The starting design is a nanobody against a VRR-NUC domain-containing protein from Gammaproteobacteria. It sits with CDR2 on a target helix and CDR3 along a neighbouring strand. All structures and binding outcomes here are computed predictions, not experimental measurements.

Target: MHCVATEHAEQVALMRWAAAAVKRHPDLALLFAIPNGGQRHKLVAAKLRAEGVRPGVPDLFLPAPRGPHHGLFVEMKRTVGGAVSSVQKVWHRELAARGYHVVVCRGWEQAQAAILEYLCMTGVA

Starting nanobody: EVQLQASGGGLVQAGGSLRLSCAASGRTFSDYAMAWFRQAPGKEREFVTAISGLGFIKSYTDSVKGRFTISRDNAKNTVYLEMNSLKPEDTAVYYCATPRGRGYVDVEDEDFYAYWGQGTQVTVSS

This is the structural model for those sequences.
Amino acid sequence: MHCVATEHAEQVALMRWAAAAVKRHPDLALLFAIPNGGQRHKLVAAKLRAEGVRPGVPDLFLPAPRGPHHGLFVEMKRTVGGAVSSVQKVWHRELAARGYHVVVCRGWEQAQAAILEYLCMTGVA
Amino acid sequence: EVQLQASGGGLVQAGGSLRLSCAASGRTFSDYAMAWFRQAPGKEREFVTAISGLGFIKSYTDSVKGRFTISRDNAKNTVYLEMNSLKPEDTAVYYCATPRGRGYVDVEDEDFYAYWGQGTQVTVSS
């Protein structure tokens, strides 16, 4: 029987890789997680929404421009399962229209590849 | 105008191999994802595989993992599908596709793709 790692575990693995890779890729120091409103007590959820947490926003942001893009948004999913919701699709489209690169990644290794590809992009936004 | 032309299909016995090609024109090929979809007679078109613009990200439907390999040669504006250990259930028309915009989102969803090749027939006999 093979356990499929949670989205959380995949994101933790990615962030550990990113921390270790900063010497080689200094802009990875800017990679950070965006609060996504996960399951919480009613009072905590209401406070976070009041503070501006938005459902459907991608999980990670790298605010380092590359090529024609102002930054990279990464949507993390488990390697098996995990659909992209309609709210997430709206965010992906709106961010892409405004010059951000957006990728949906199943598992931390795909996210690693996506970030490395982004860091190789050239040209001017 | 973006145009895609798939080729390389044919008749092959089970266990055999084929290599499909998709030639692209009309824009900077390396900026965009490419995908292969397939449609068997009487069935809905289904996702097979996708590759990101520089090839760092590859995605495969479960039934082809380990048997199919997607690759691209951006100098030739061509994407390839190497199909090994072919099975009769791989019989289908294979279509290459590319999205209107950049990004690697919803790559398994037909609605992400705006431009489609005419397809090439793959037939696997037992």

Numbering runs sequentially along each chain, not by an antibody scheme. In CDR2, the Ser52 side chain and the backbone of Leu54, Gly55 and Phe56 hydrogen-bond to target Glu117, while Phe56 and Ile57 rest on the helix around target Ala113. In CDR3, the Tyr104 backbone pairs with target Val102 and Val104, Val105 lies against the same strand, and Asp109 forms a salt bridge with target Lys89. This design is the current lead at the outset.

Predicted engagement of the target by the Ser52Gly/Gly103Ser mutant persists about unchanged. Gly52 gives up the side-chain hydrogen bond to target Glu117, but the binder's Gly53 backbone picks one up, and Ser103 settles against target Val102. New links from binder Lys58 to target Gln110 and binder Glu108 to target Arg106 may also compensate. The mutations are not kept.

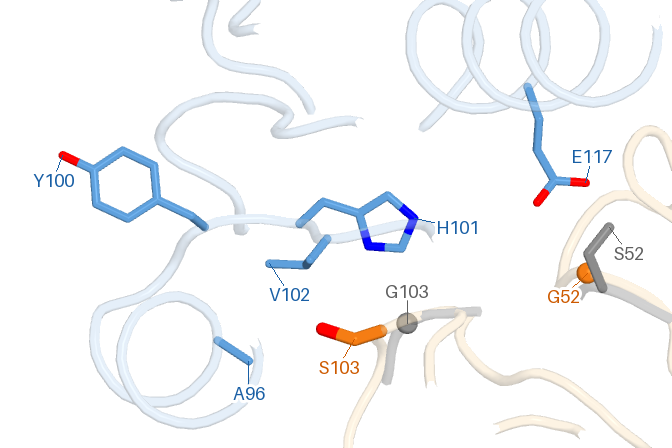
Ser52Gly/Gly103Ser with target His101, Val102 and Glu117, showing old side chains in gray, new ones in orange and target residues in blue. Here and below, any dashes link polar atoms that lie close in one sampled model; the discussion ignores those that don't recur across predictions.

With Ser52Asp, the binder is predicted to bind far less avidly. The mutant cannot be placed reliably, so its contacts are unknown. A hydroxyl that bonded to target Glu117 becomes a carboxylate, making charge repulsion a likely cause.

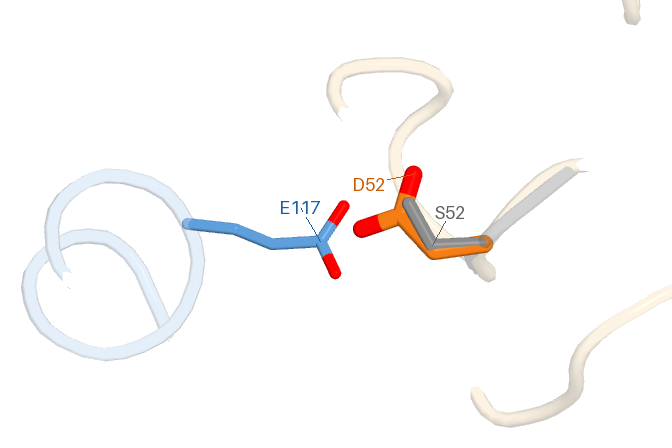
Ser52Asp laid onto the earlier pose, beside target Glu117.

The pair Leu54Asn/Ile57Glu is computed to underperform the current lead by a wide margin, and no dependable pose emerges. In the lead, Leu54 touches target Glu117 and Cys120, and Ile57 covers target Gln110, Ala113 and Ala114. Polar replacements probably suit this largely nonpolar surface poorly, though their effects cannot be separated.

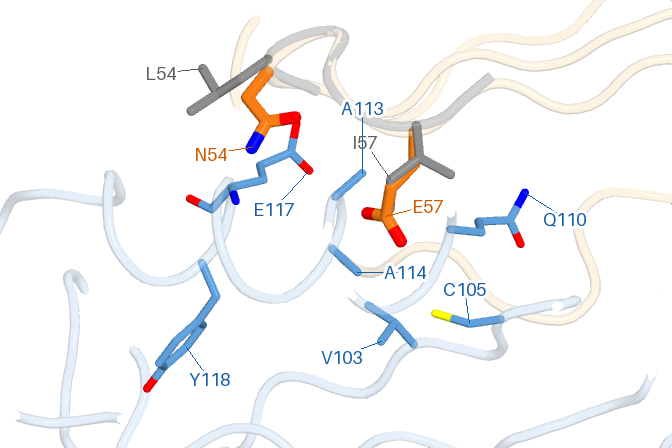
Leu54Asn/Ile57Glu on the earlier pose, with target Gln110, Ala113, Ala114 and Glu117.

Modelled engagement by the Phe56Leu mutant wanes sharply, leaving its placement uncertain. The original ring lies across target Ala113, Leu116 and Glu117. Leucine is hydrophobic too, so the site appears to need the ring's reach or flat shape.

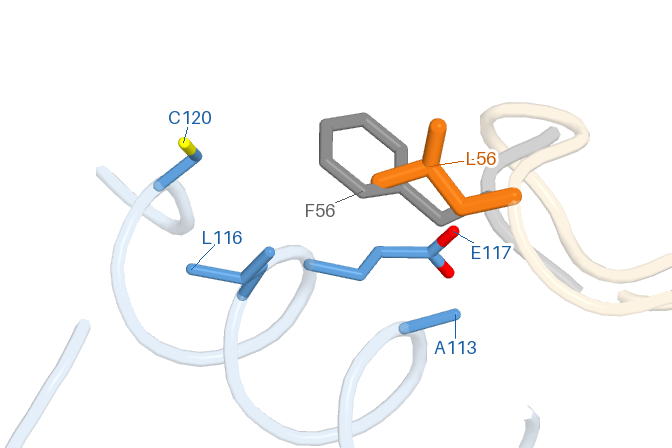
Phe56Leu with target Ala113, Leu116, Glu117 and Cys120.

With Ser52Ala/Arg102Leu/Gly103Ser, much weaker binding is expected. The set removes the hydroxyl that bonds to target Glu117 and the arginine that leans on target His69. Ser103 has already appeared in a tolerated pair, which points toward the other mutations, but there is no trustworthy pose to check.

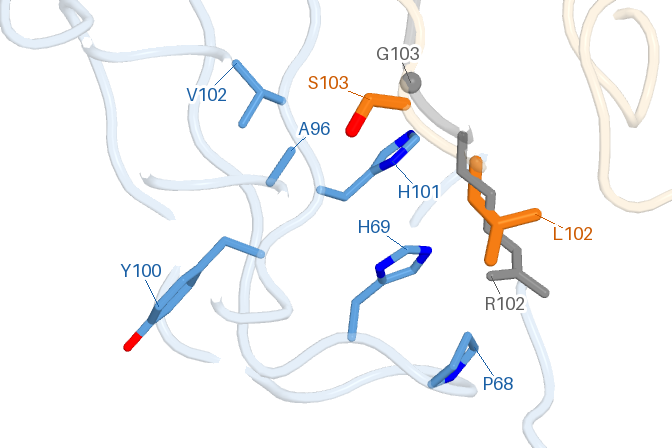
Arg102Leu and Gly103Ser with target Pro68, His69, His101 and Val102.

The set Ser52Lys/Ser59Gly/Val105Arg falls far below the current lead in predicted standing, with no settled binding position. Lysine might complement target Glu117 but is much longer than serine, and Ser59 only grazes target Gln110 to begin with. Arg105 brings charge to a position that lies against target Val102, Val103 and Val104, a plausible but unisolated liability.

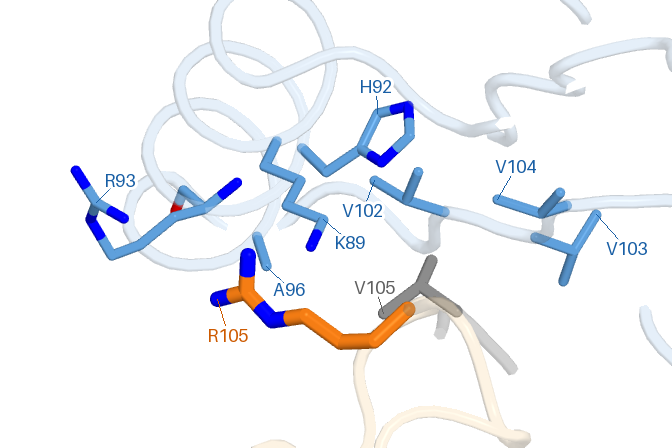
Val105Arg on the earlier pose, with target Lys89, Arg93 and Val102 to Val104.

Computed engagement by the Gly55Ile/Gly103Ala/Asp106Arg mutant drops steeply, and its contacts cannot be assigned. Isoleucine may crowd the turn where the Gly55 backbone bonds to target Glu117. Arg106 also puts a positive charge where aspartate touched target Lys89.

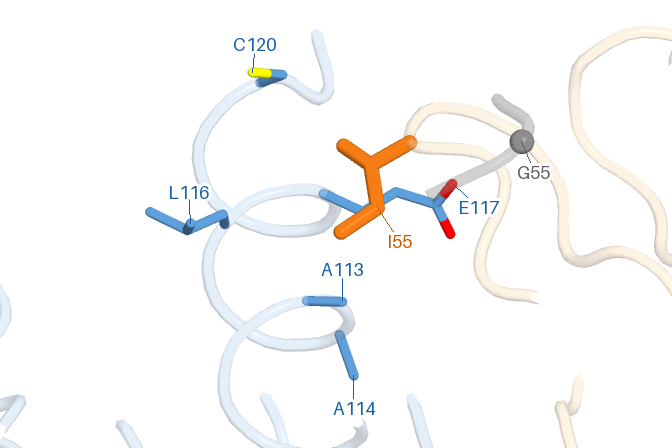
Gly55Ile on the earlier pose, with target Ala113, Ala114 and Glu117.

With Ser52Glu/Tyr104Glu, the binder is predicted to hold the target far more weakly and has no reliable pose. An acid again replaces the serine that bonds to target Glu117, and another replaces the ring lying on target Val103. Repulsion and lost packing could both contribute.

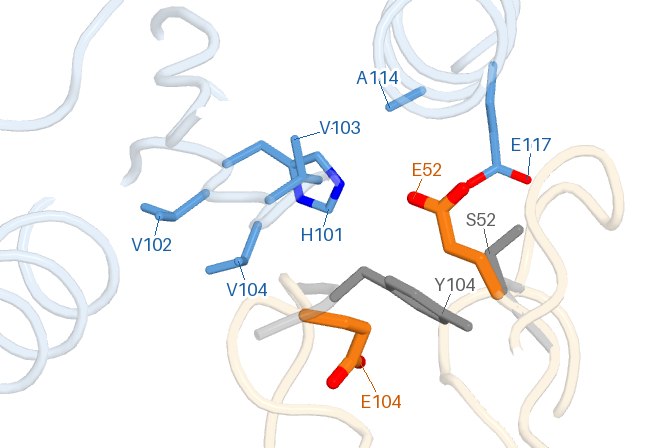
Ser52Glu/Tyr104Glu on the earlier pose, with target Val102 to Val104 and Glu117.

Phe56Met underperforms the current lead in the prediction, though less severely than leucine does. Methionine's longer chain may replace more of the ring's contact with target Ala113, Leu116 and Glu117, but the pose is too uncertain to confirm this.

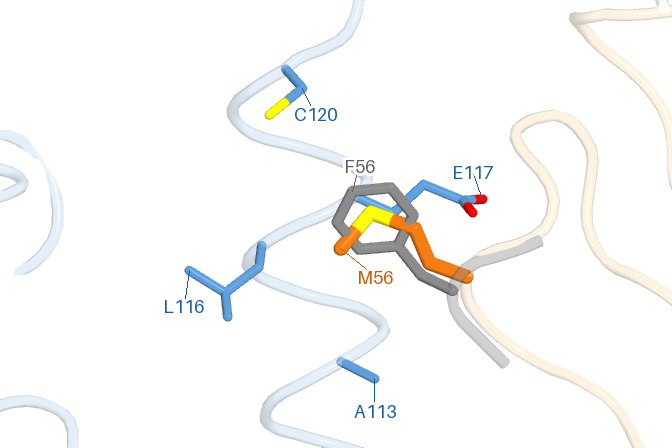
Phe56Met with target Ala113, Leu116, Glu117 and Cys120.

Predicted engagement by the Val107Leu mutant intensifies greatly, and it becomes the current lead. Neither side chain touches the target steadily, so the effect is probably indirect, through the shape of CDR3. Binder Arg102 and Gly103 gain backbone hydrogen bonds to target His101, and Gly103 takes over from Tyr104 in pairing with target Val102. Packing is lost between Arg102 and target His69 and between Tyr104 and target Val103.

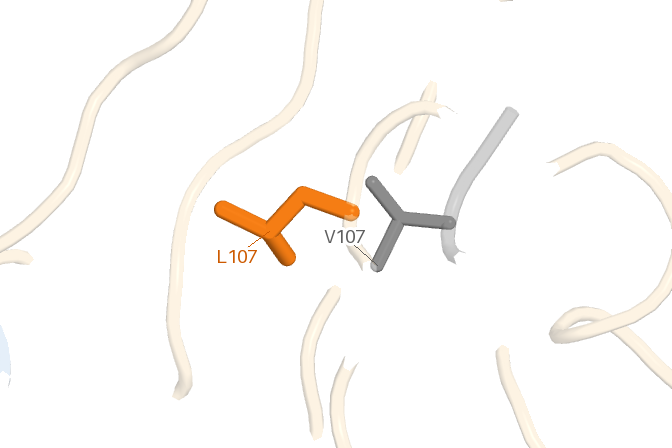
Val107Leu, with no target residue near enough to be drawn.

With Ser52Thr/Ile57Met/Gly103Asn, the binder is expected to bind more avidly, and all three mutations carry forward. Thr52 keeps the bond to target Glu117, while Met57 retains the helix contacts and also reaches target Val103. Asn103 preserves the backbone pairing and adds hydrogen bonds to target His69 and the Ala96 backbone. Binder Lys58 and Ser59 gain bonds to target Gln110, although Phe56 loses its backbone bond to Glu117. No single mutation can be credited.

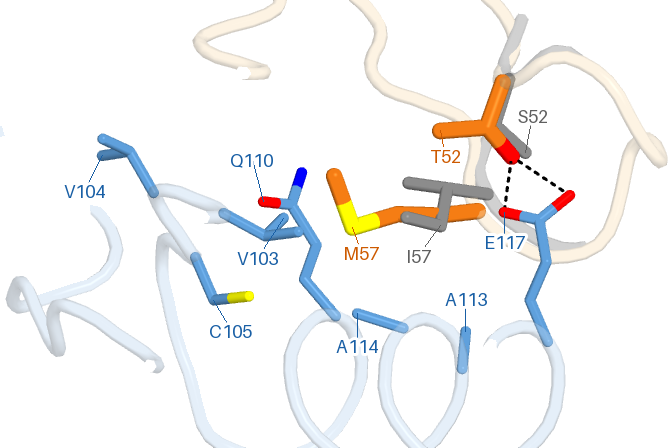
Ser52Thr and Ile57Met with target Val103, Gln110, Ala113, Ala114 and Glu117.

Gly55Leu stands far below the current lead in modelled binding. Leucine touches target Glu117 but forfeits glycine's backbone hydrogen bond to it, and binder Ser59 loses its bond to target Gln110. The turn may depend on glycine's small size or backbone freedom.

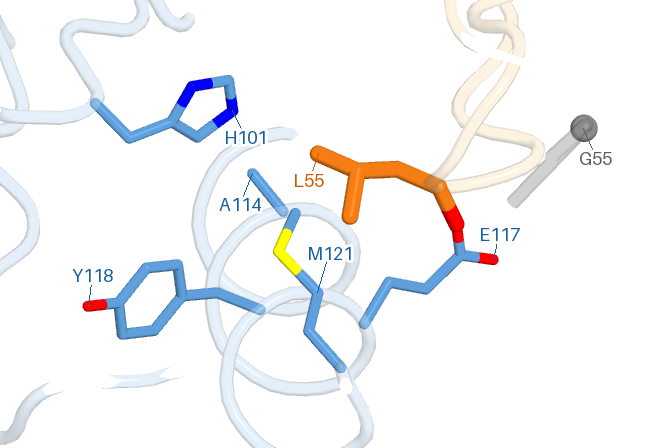
Gly55Leu with target Ala114, Glu117, Tyr118 and Met121, the old binder laid onto the new pose.

Computed engagement by the Leu54Phe/Met57Asn/Tyr104His mutant weakens greatly. Phe54 keeps leucine's contacts, but Asn57 holds only target Gln110, abandoning Val103, Ala113 and Ala114. His104 lacks the hydrogen bond to target His92 and the contact with target Val104 that tyrosine makes in the lead. Binder Gly55, Lys58 and Ser59 also lose hydrogen bonds, suggesting that CDR2 sits less snugly.

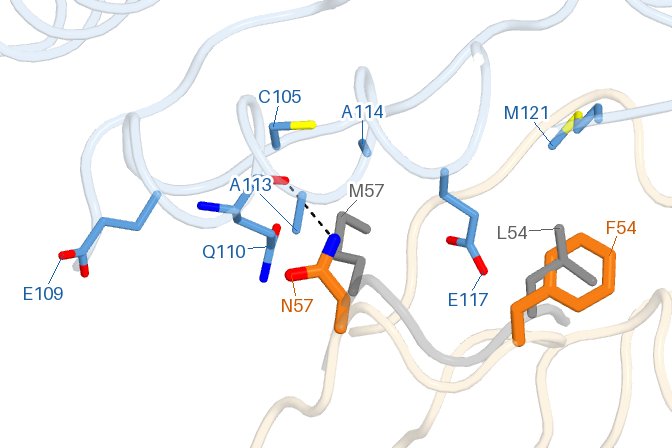
Leu54Phe and Met57Asn with target Gln110, Ala113, Ala114 and Glu117.

With Asn103Gly/Tyr104Arg, the binder is predicted to bind much as before, so the lead stays. Gly103 loses asparagine's side-chain contacts but keeps the backbone bonds to target His101 and Val102. Arg104 still rests on target His92, despite the like charge of target Arg93 nearby. Backbone pairing seems to matter more here than these side chains.

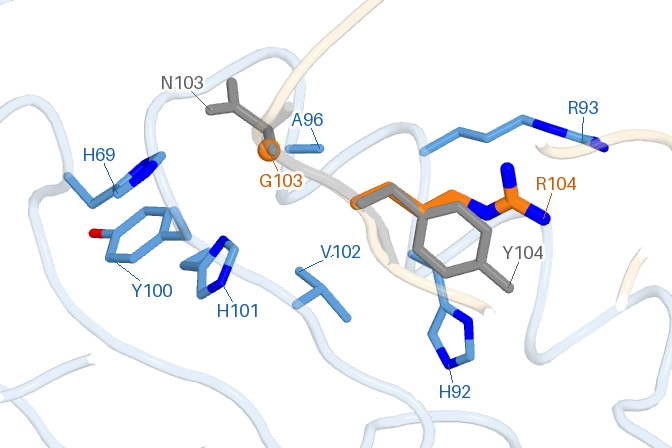
Asn103Gly/Tyr104Arg with target His69, His92, Arg93, Ala96 and Val102.

Tyr104Met roughly matches the current lead in the prediction and is not adopted. Methionine stays against target His92 without tyrosine's hydrogen bond or its contacts with target Val102 and Val104, so these appear dispensable. Elsewhere, binder Leu54 gains contact with target Cys120, and binder Glu108 loses contact with target Arg106.

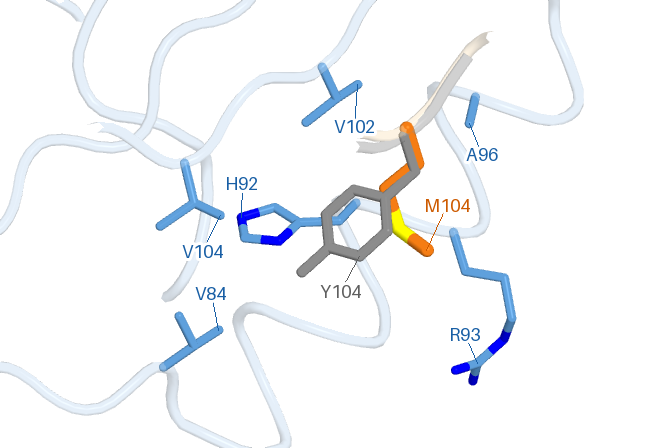
Tyr104Met with target His92, Arg93, Val102 and Val104.

Modelled engagement by the Ser59Thr/Val105Tyr mutant wanes. Thr59 still bonds to target Gln110, and Tyr105 keeps valine's backbone pairing with target Val102 and Val104 while adding contact with target His101. Despite gains at binder Gly53 and Leu54, Met57 leaves target Ala114, Lys58 loses its bond to Gln110, and Tyr104 leaves target Val104. The larger ring may shift both loops, though it is not tested alone.

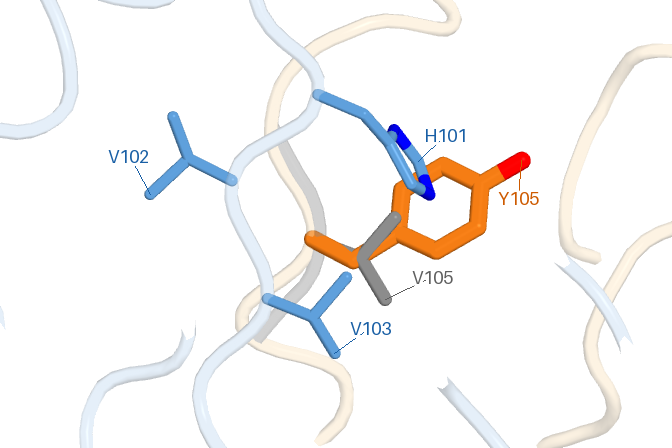
Val105Tyr with target His101, Val102 and Val103.

With Gly55Glu/Asn103Ser, the binder is expected to bind less avidly. Glu55 keeps the backbone bond to target Glu117 but brings a like charge close to it, and Ser103 lacks asparagine's side-chain hydrogen bonds. Binder Met57 loses target Ala113, and Lys58 its bond to target Gln110. Since an earlier mutant tolerates losing Asn103, Glu55 is the likelier cause.

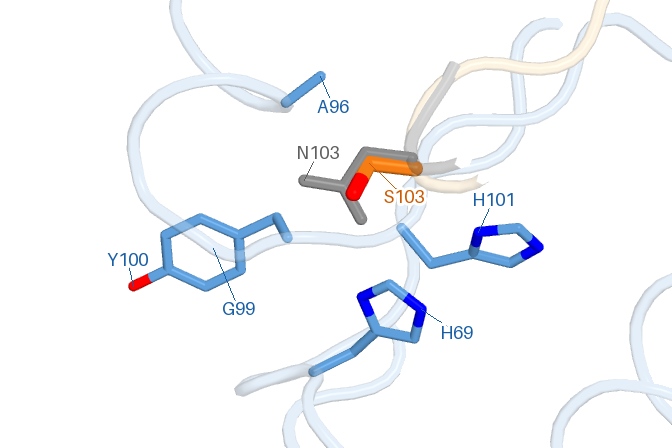
Asn103Ser with target His69, Ala96, Tyr100 and His101.

The pair Gly101Tyr/Phe112Ser is computed to outperform the current lead and replaces it. Neither position has a lasting target contact before or after. Binder Asn103 gains a hydrogen bond to the backbone of target Tyr100 while losing those to target His69 and His101, and binder Tyr104 leaves target Val104. These contacts do not explain the gain.

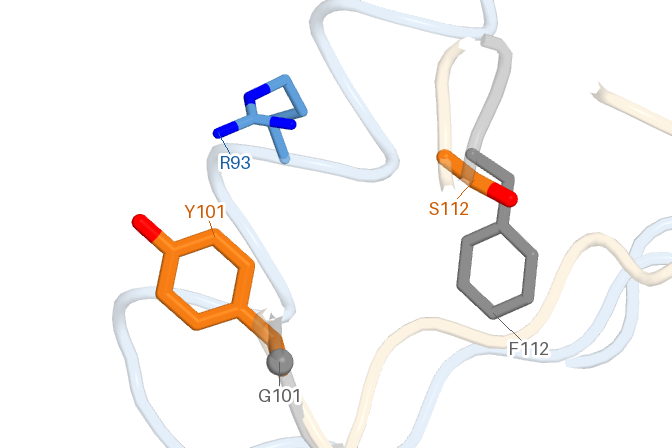
Gly101Tyr/Phe112Ser with target Arg93.

The best design overall carries Ser52Thr/Ile57Met/Gly101Tyr/Gly103Asn/Val107Leu/Phe112Ser. It is predicted to bind far better than the starting nanobody, with a confidently modelled interface.

Final nanobody: EVQLQASGGGLVQAGGSLRLSCAASGRTFSDYAMAWFRQAPGKEREFVTAITGLGFMKSYTDSVKGRFTISRDNAKNTVYLEMNSLKPEDTAVYYCATPRYRNYVDLEDEDSYAYWGQGTQVTVSS

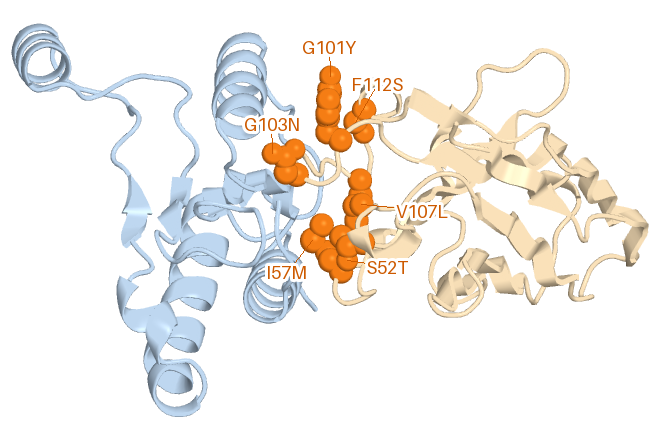
The whole final complex, with the target pale blue, the binder pale orange and side chains that differ from the start as orange spheres.

On the target helix, the predictions favor a CDR2 that surrounds Glu117 with hydrogen bonds, from a small neutral residue such as threonine or serine at binder position 52 and from the backbone at 54 and 55, with glycine kept at 55. They favor phenylalanine at 56, over target Ala113, Leu116 and Cys120, and a hydrophobic side chain such as methionine at 57, spanning the helix and target Val103.

Along the target strand, they favor backbone pairing of binder positions 103 and 105 with target Val102 and Val104, keeping valine at 105. Side chains at binder 103 and 104 have some latitude. Binder Glu108 and Asp109 form salt bridges with target Arg106 and Lys89, though neither is tested by mutation. Residues without steady contact matter too, with binder Leu107 and the Tyr101/Ser112 pair both preferred.

The predictions disfavor an acid at binder position 52, a bulky side chain at 55 and loss of the ring at 56. On the weaker evidence of combined mutations, they also disfavor polar residues at 57 and large or charged ones at 105.